The binder covered a stretch of β-sheet and a neighbouring loop on TonB from Pseudomonadota. On this surface, a methionine and a proline offered a small nonpolar patch, bordered by arginines and acidic side chains.

The target: MASAQTQAATAPLIPARPVAGLASNAQPEYPELARRRREEGRVMVRVAVSADGLPGDVTVADSSGHPSLDQAAITAVRRWRFSPATQGGRPLPSIAEVPIRFHLE

The starting design, a 67-residue minibinder: SEELAQLAEQKFQIFLVMYRRYKQVAAKYGENSFEAKVAKLMEDMAFGVYEKAANELEAAVRREAQQ

Predicted structure:
Amino acid sequence: MASAQTQAATAPLIPARPVAGLASNAQPEYPELARRRREEGRVMVRVAVSADGLPGDVTVADSSGHPSLDQAAITAVRRWRFSPATQGGRPLPSIAEVPIRFHLE
Amino acid sequence: SEELAQLAEQKFQIFLVMYRRYKQVAAKYGENSFEAKVAKLMEDMAFGVYEKAANELEAAVRREAQQ
């Protein structure tokens, strides 16, 4: 019953998401000057994800308030791999938004 | 672990819902409105829950790789 309904053309869109546990998806290194200045914050990064799960354009959706942290987040996310968005099992290009938090201790 | 990965994914999607809701509420009522402050609190809570799940998954994956 459920499998026949999930094959319908109206299957829900499953959004793109980062692949868990990959070394390529490591969190960014804390920039040394930002650590010395005790700068903290969260960057929301917007990334174009291809149907193959590769990152394209990577931009800042919401800044941490500190350019060095924002840049570190972008640099890291450019190396990440994603599970692409799918609909009815078919991969699609999409936009993903990911949080990167910089916290000391 | 597949169970921890599913949990982390679930919490991540909840966080994104709350983040997008905060953005919509802040645009409609203003960032200093009562509505935006409530939405921001809900987003912050969801983010903390996601972070905890993500950290637990990473720890479990490292343990499995060492076995």
């Amino acid at each position: 019953m459920a499998s026949a309904q999930t094959q319908a053309a109206t299957a829900p869109l499953i959004p793109a998401r980062p692949v868990a546990g990959l070394a390529s998806n490591a969190q960014p290194e804390y920039p040394e000057l930002a650590r010395r200045r005790r700068e903290e914050g969260r960057v929301m990064v917007r990334v174009a994800v291809s149907a193959d799960g590769l990152p394209g354009d990577v931009t800042v959706a919401d800044s941490s308030g500190h350019p060095s942290l924002d840049q570190a987040a972008i640099t890291a996310v450019r190396r990440w791999r994603f599970s692409p968005a799918t609909q009815g099992g078919r991969p699609l290009p999409s936009i993903a938004e990911v949080p990167i938090r910089f916290h000391l201790e | 672990s597949e169970e921890l990965a599913q949990l982390a994914e679930q919490k991540f999607q909840i966080f994104l819902v709350m983040y997008r809701r905060y953005k919509q509420v802040a645009a409609k009522y203003g960032e200093n409105s009562f509505e935006a402050k409530v939405a921001k609190l809900m987003e912050d809570m969801a983010f903390g829950v996601y972070e905890k799940a993500a950290n637990e998954l990473e720890a479990a994956v490292r343990r499995e790789a060492q076995q």

The binder's first helix laid Phe12, Phe15 and Tyr19 across the target's Met44 and Pro99, while its Glu9, Arg20 and Lys23 paired with the target's Arg17, Glu97 and Asp62, respectively. The second helix presented Glu43, Phe47 and Glu51 to the target's Arg42 and Arg101. All structures and shifts in binding were computed, not measured in the lab.

## Candidate 1

Together, Q13R, L16P, E43D and E51R likely made a far looser binder than the start. No reliable pose emerged. The binder's Gln13 and Leu16 had only grazed the target, but proline may have disrupted the first helix. Its Glu43 and Glu51 had paired with the target's Arg42 and Arg101, so the charge reversal at 51 was another suspect.

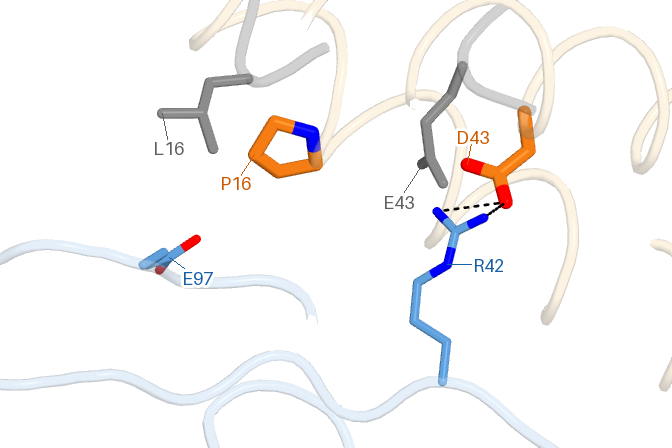
E43D and L16P, with old side chains in gray, new ones in orange, and the target's Arg42 and Glu97 in blue. Dashes in these pictures mark polar contacts in a single prediction; some don't hold up in repeat predictions, and the text doesn't count them.

## Candidate 2

Y19K with V61N probably left the binder holding TonB much less tightly, and the complex could not be modelled with confidence. The binder's Tyr19 had covered the target's Met44 and hydrogen-bonded to its Asp62, whereas binder Val61 hardly reached the target. That made the missing ring my likelier explanation.

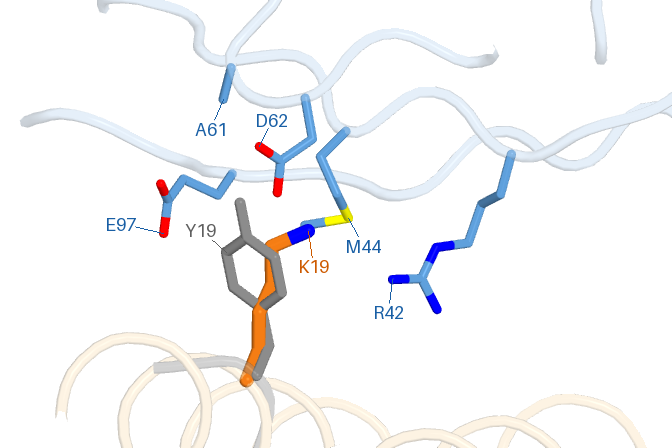
Y19K, overlaid on the earlier pose, near the target's Met44 and Asp62.

## Candidate 3

Next came F47K, and predicted binding dropped steeply, leaving no trustworthy pose. The binder's Phe47 had nestled against the target's Arg42, Pro99 and Arg101. Lysine presumably suffered by bringing a positive charge between two arginines.

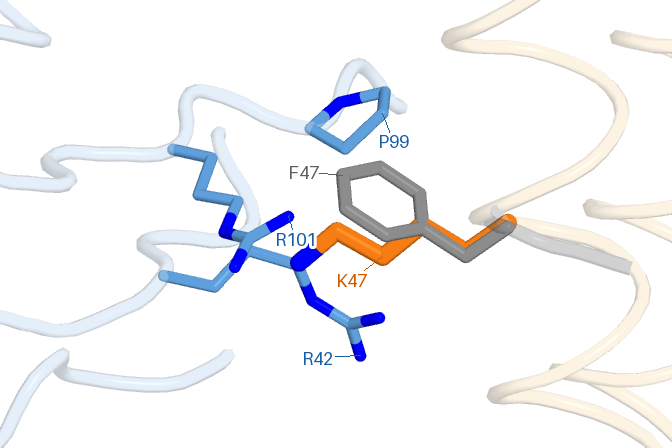
F47K, overlaid on the earlier pose, among the target's Arg42, Pro99 and Arg101.

## Candidate 4

My read on F15M with Y19W was a probable large loss in affinity. Both original rings had rested on the target's Met44, with Phe15 also reaching its Arg42 and Pro99. A flexible chain beside a bulkier ring may have spoiled that fit, though no dependable structure showed how.

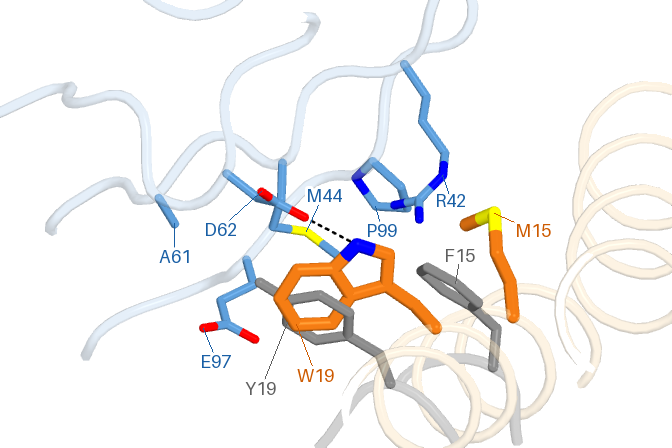
Y19W and F15M beside the target's Arg42, Met44, Asp62 and Pro99.

## Candidate 5

All told, the M45R and E58N variant was predicted to bind more strongly. Neither position on the second helix had made steady contact before, and Arg45 still made none. Asn58, however, hydrogen-bonded to the backbone of the target's Gly21, and the binder's Leu57 settled against target Ala20. This hold on the loop plausibly explained the gain, although the changes were never separated. The variant became the working design.

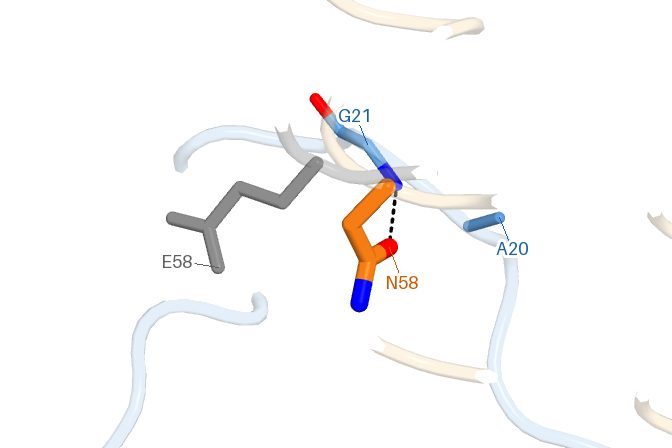
E58N beside the target's Ala20 and Gly21.

## Candidate 6

With D44R, the binder likely ranked below the working design. Its Asp44 had brushed the target's Arg42, while the new arginine found no steady partner, and binder Leu57 slipped off target Ala20. Even a peripheral acid may have been useful near this positive patch.

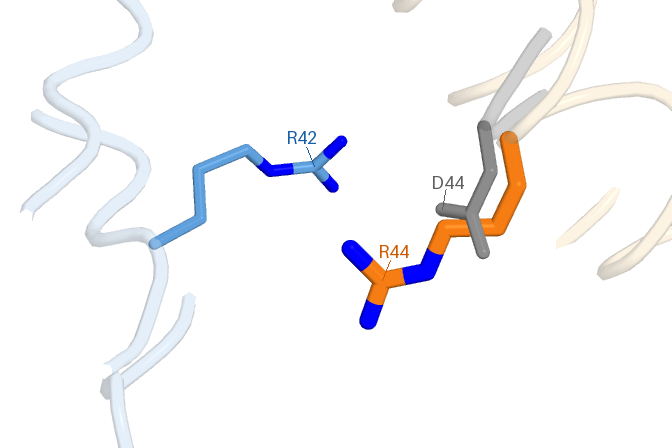
D44R near the target's Arg42.

## Candidate 7

F15M and N58Y likely made the binder looser than the working design. The pose shifted, and the binder's Tyr58 hydrogen-bonded to the target backbone at Leu22 and Asn25 as well as Gly21. Its Phe12 and Leu16 gained packing too. But Met15 kept only the target's Pro99, abandoning Arg42 and Met44, and the new contacts apparently could not compensate.

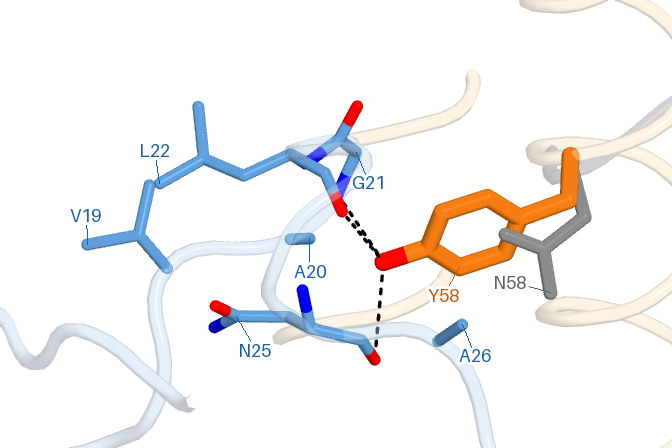
N58Y near the target's Gly21, Leu22 and Asn25, with the old binder overlaid on the new pose.

## Candidate 8

Y19R, N32D, E43M and V49A probably left the binder gripping far less tightly, with no convincing pose. Binder positions 32 and 49 had lacked steady target contacts. I therefore suspected the loss of Tyr19's packing and of Glu43's salt bridge to the target's Arg42.

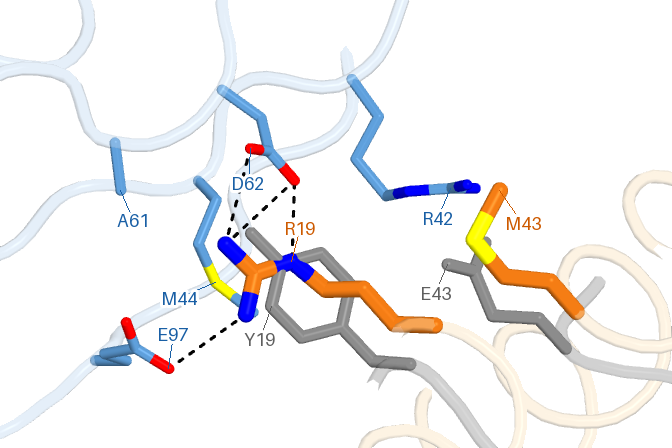
Y19R and E43M near the target's Arg42, Met44 and Asp62.

## Candidate 9

Q13L, F47W, N58H and V61F came together, and modelled binding fell sharply. The binder's Trp47 kept the old ring's partners, and position 13 stayed marginal. At the target loop, however, His58 lost the hydrogen bond to Gly21, and Phe61 lost Val61's contact with Ala20. A weakened hold there may have mattered, though tryptophan's bulk could not be cleared.

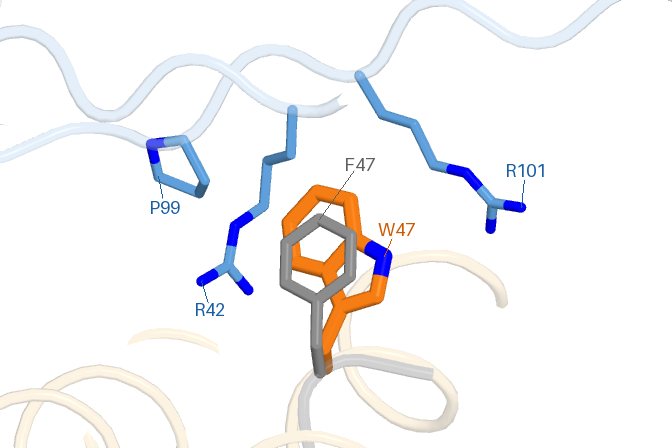
F47W among the target's Arg42, Pro99 and Arg101.

## Candidate 10

I read L57E as a probable gain in affinity. The binder's Leu57 had leaned on the target's Ala20, and glutamate preserved that contact while adding a salt bridge to target Arg17. Its methylene groups evidently supplied enough packing, while its charged tip reached a partner leucine could not use. This single change joined the working design.

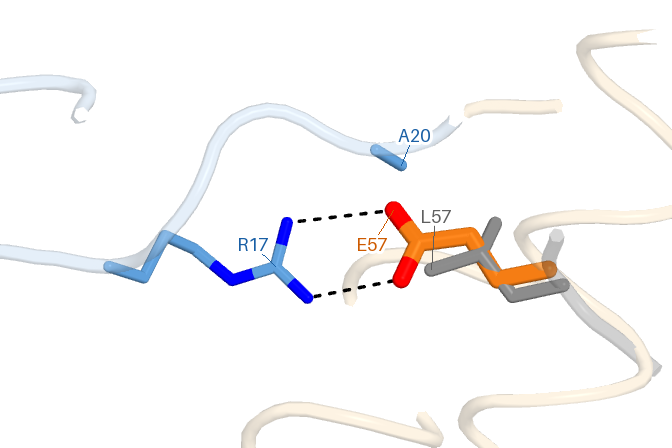
L57E beside the target's Arg17 and Ala20.

## Candidate 11

Overall, the variant carrying Q6R, R21Y, Y22H and E43D was computed to bind more strongly. Of these binder positions, only 43 steadily touched TonB, and aspartate kept glutamate's salt bridge to the target's Arg42. The binder's Lys40 no longer crowded that arginine, perhaps easing repulsion, although its Tyr19 lost the hydrogen bond to target Asp62. No one change could take the credit, and all four were carried forward.

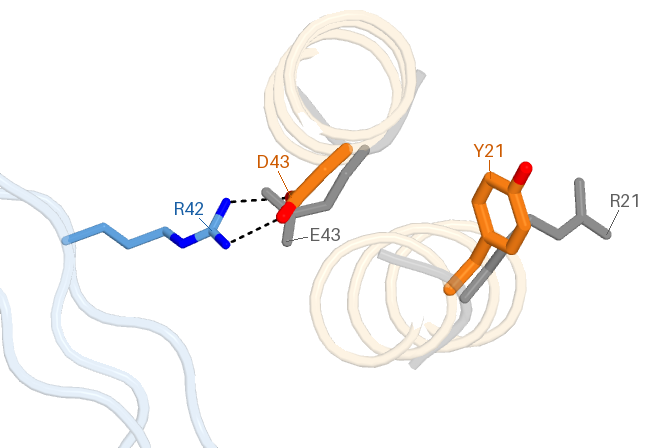
E43D and R21Y, shown with the target's Arg42.

## Candidate 12

With F15I and R20P, the binder likely ranked far below the working design, and its placement became uncertain. Isoleucine removed the ring spanning the target's Arg42, Met44 and Pro99. Proline removed the charge that paired with target Glu97 and may also have bent the first helix.

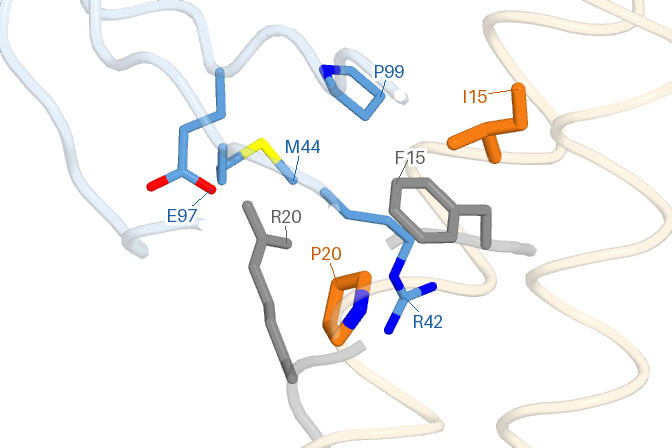
F15I and R20P near the target's Arg42, Met44, Glu97 and Pro99.

## Candidate 13

L16N and F47I likely produced a much looser binder. Its Ile47 touched the same target residues as phenylalanine had, and position 16 remained peripheral, so local contacts explained little. Elsewhere, the first helix gained contacts with the target's Arg17 but lost its salt bridge there, along with some aromatic packing on target Pro99 and Arg42.

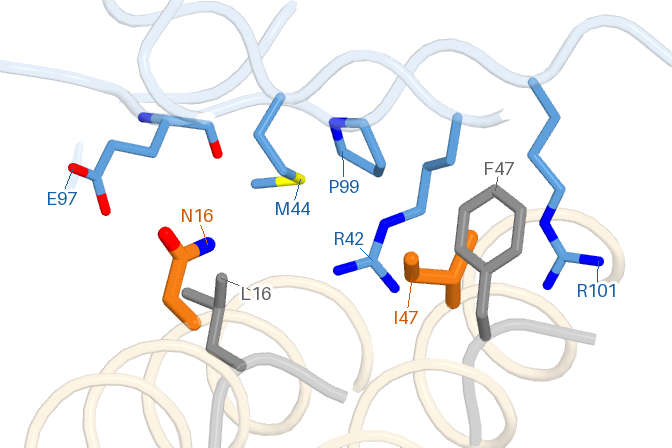
F47I and L16N near the target's Arg42, Glu97, Pro99 and Arg101.

## Candidate 14

Y19M with V61M probably left the binder attached less tightly. Each methionine kept only part of its predecessor's footprint: Met19 held the target's Met44 but lost Asp62, and Met61 held its Ala20 but lost Gly21. The binder's Glu51 also stopped packing against target Arg101. Flexible chains may have filled these sites less snugly.

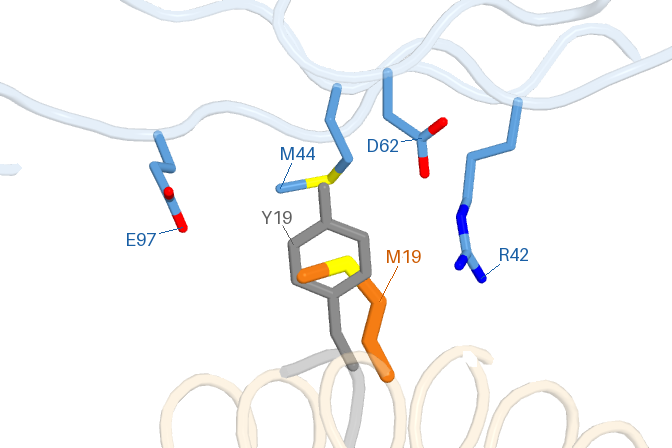
Y19M beside the target's Met44 and Asp62.

## Candidate 15

E9K and Y19F were tried together, and binding held about steady, according to the model. The binder's Phe19 covered the target's Met44 and Asp62 as tyrosine had, suggesting that the ring mattered more than the hydroxyl. Binder position 9 traded its salt bridge with target Arg17 for simple packing. Neither change was kept.

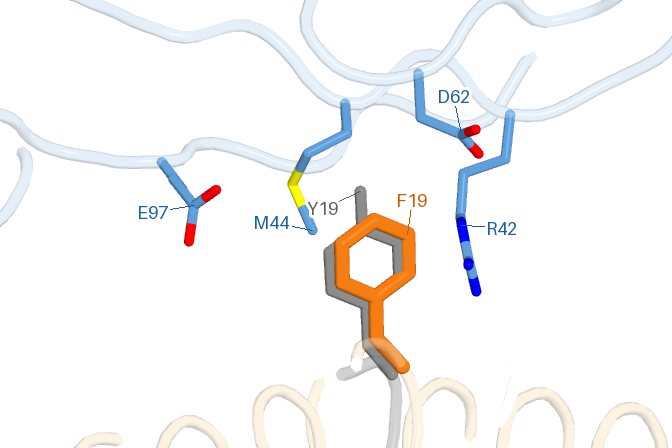
Y19F beside the target's Met44 and Asp62.

## Candidate 16

My reading of D43G with F47D was a probable loss in affinity. The binder's Asp47 formed salt bridges with the target's Arg42 and Arg101 but no longer reached its Pro99, which binder Phe12 also left. Gly43 surrendered a salt bridge to target Arg42 and may have loosened the second helix.

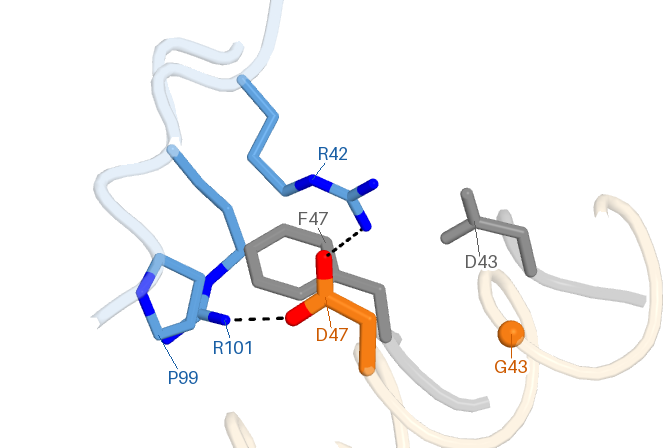
F47D and D43G near the target's Arg42, Pro99 and Arg101.

## Candidate 17

All told, the E51K variant was predicted to bind more weakly. The binder's Glu51 had lain against the target's Arg101 and paired with its charge, whereas lysine merely skimmed target Gln27. As a lone change, this argued for an acid opposite that arginine.

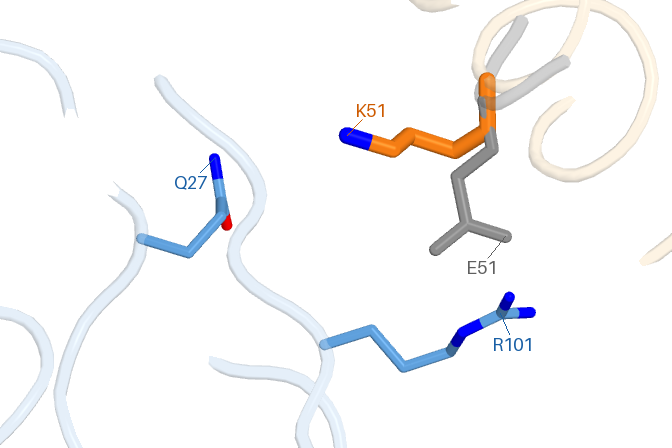
E51K with the target's Gln27 and Arg101.

## Candidate 18

With L16H, R20N, D43E and F47E, the binder likely ranked alongside the working design, which stayed in place. Its Glu47 paired with the target's Arg42 and Arg101 and, unlike the shorter aspartate, still reached Pro99, while Glu43 maintained the existing bridge. Binder Asn20 lost the salt bridge to target Glu97, but His16 now packed against that residue and hydrogen-bonded to its backbone. Gains and losses seemed to cancel.

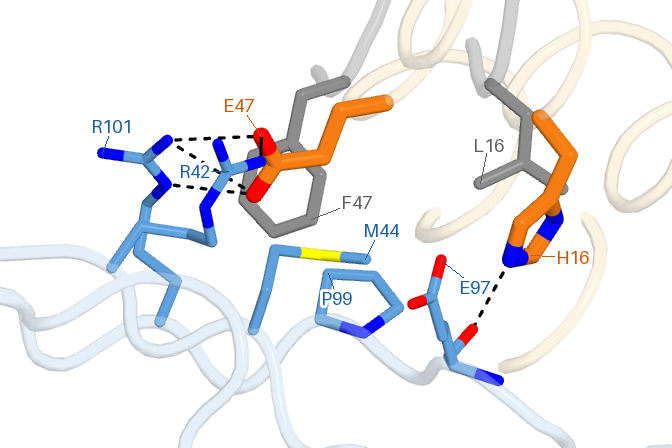
F47E and L16H near the target's Arg42, Glu97, Pro99 and Arg101.

## Candidate 19

L16V, R20P, G48Y and E57R likely made the binder far looser, and no credible pose was found. Its Leu16 and Gly48 had made only glancing contacts. Proline again threatened the first helix, while arginine at binder position 57 put a like charge where glutamate had paired with the target's Arg17. Either could have contributed.

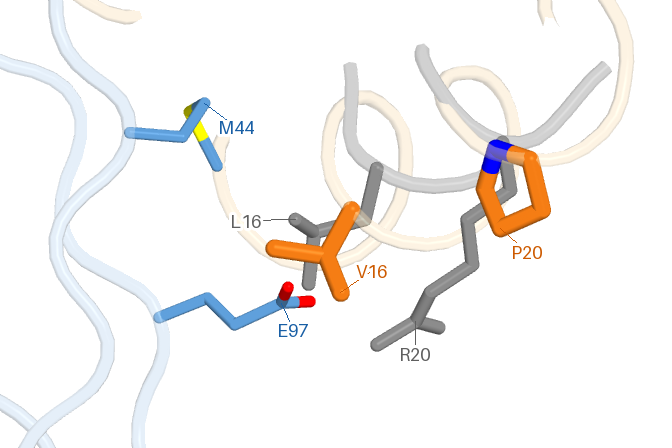
L16V and R20P, overlaid on the earlier pose, near the target's Met44 and Glu97.

## What the predictions favored

The best design was candidate 11, which carried Q6R, R21Y, Y22H, E43D, M45R, L57E and E58N. It was predicted to bind far better than the start, through a confidently modelled interface.

Its sequence: SEELARLAEQKFQIFLVMYRYHKQVAAKYGENSFEAKVAKLMDDRAFGVYEKAANEENAAVRREAQQ

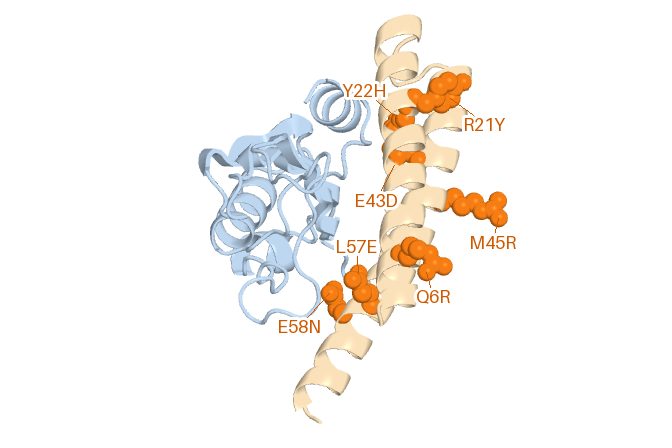
The final complex, with TonB in pale blue, the binder in pale orange and side chains that differ from the start as orange spheres.

The predictions favored aromatic rings over the target's Met44 and Pro99: phenylalanine at binder positions 15 and 47, and tyrosine or phenylalanine at 19, supported by the never-varied Phe12. Glutamate also served at 47, though it was seen only alongside other changes.

Around that core, they favored complementary charges, with binder acids at 43, 51 and 57 facing the target's Arg42, Arg101 and Arg17. The bridges from binder positions 9 and 20 looked more negotiable. At the target's Ala20 and Gly21, the preferred binder residues were a compact hydrogen-bonding asparagine at 58 and a valine at 61.

They disfavored positive charges at binder positions 44, 47 and 51. Judging from combined changes, they also argued against proline in the first helix and against giving up the rings at 15 and 19.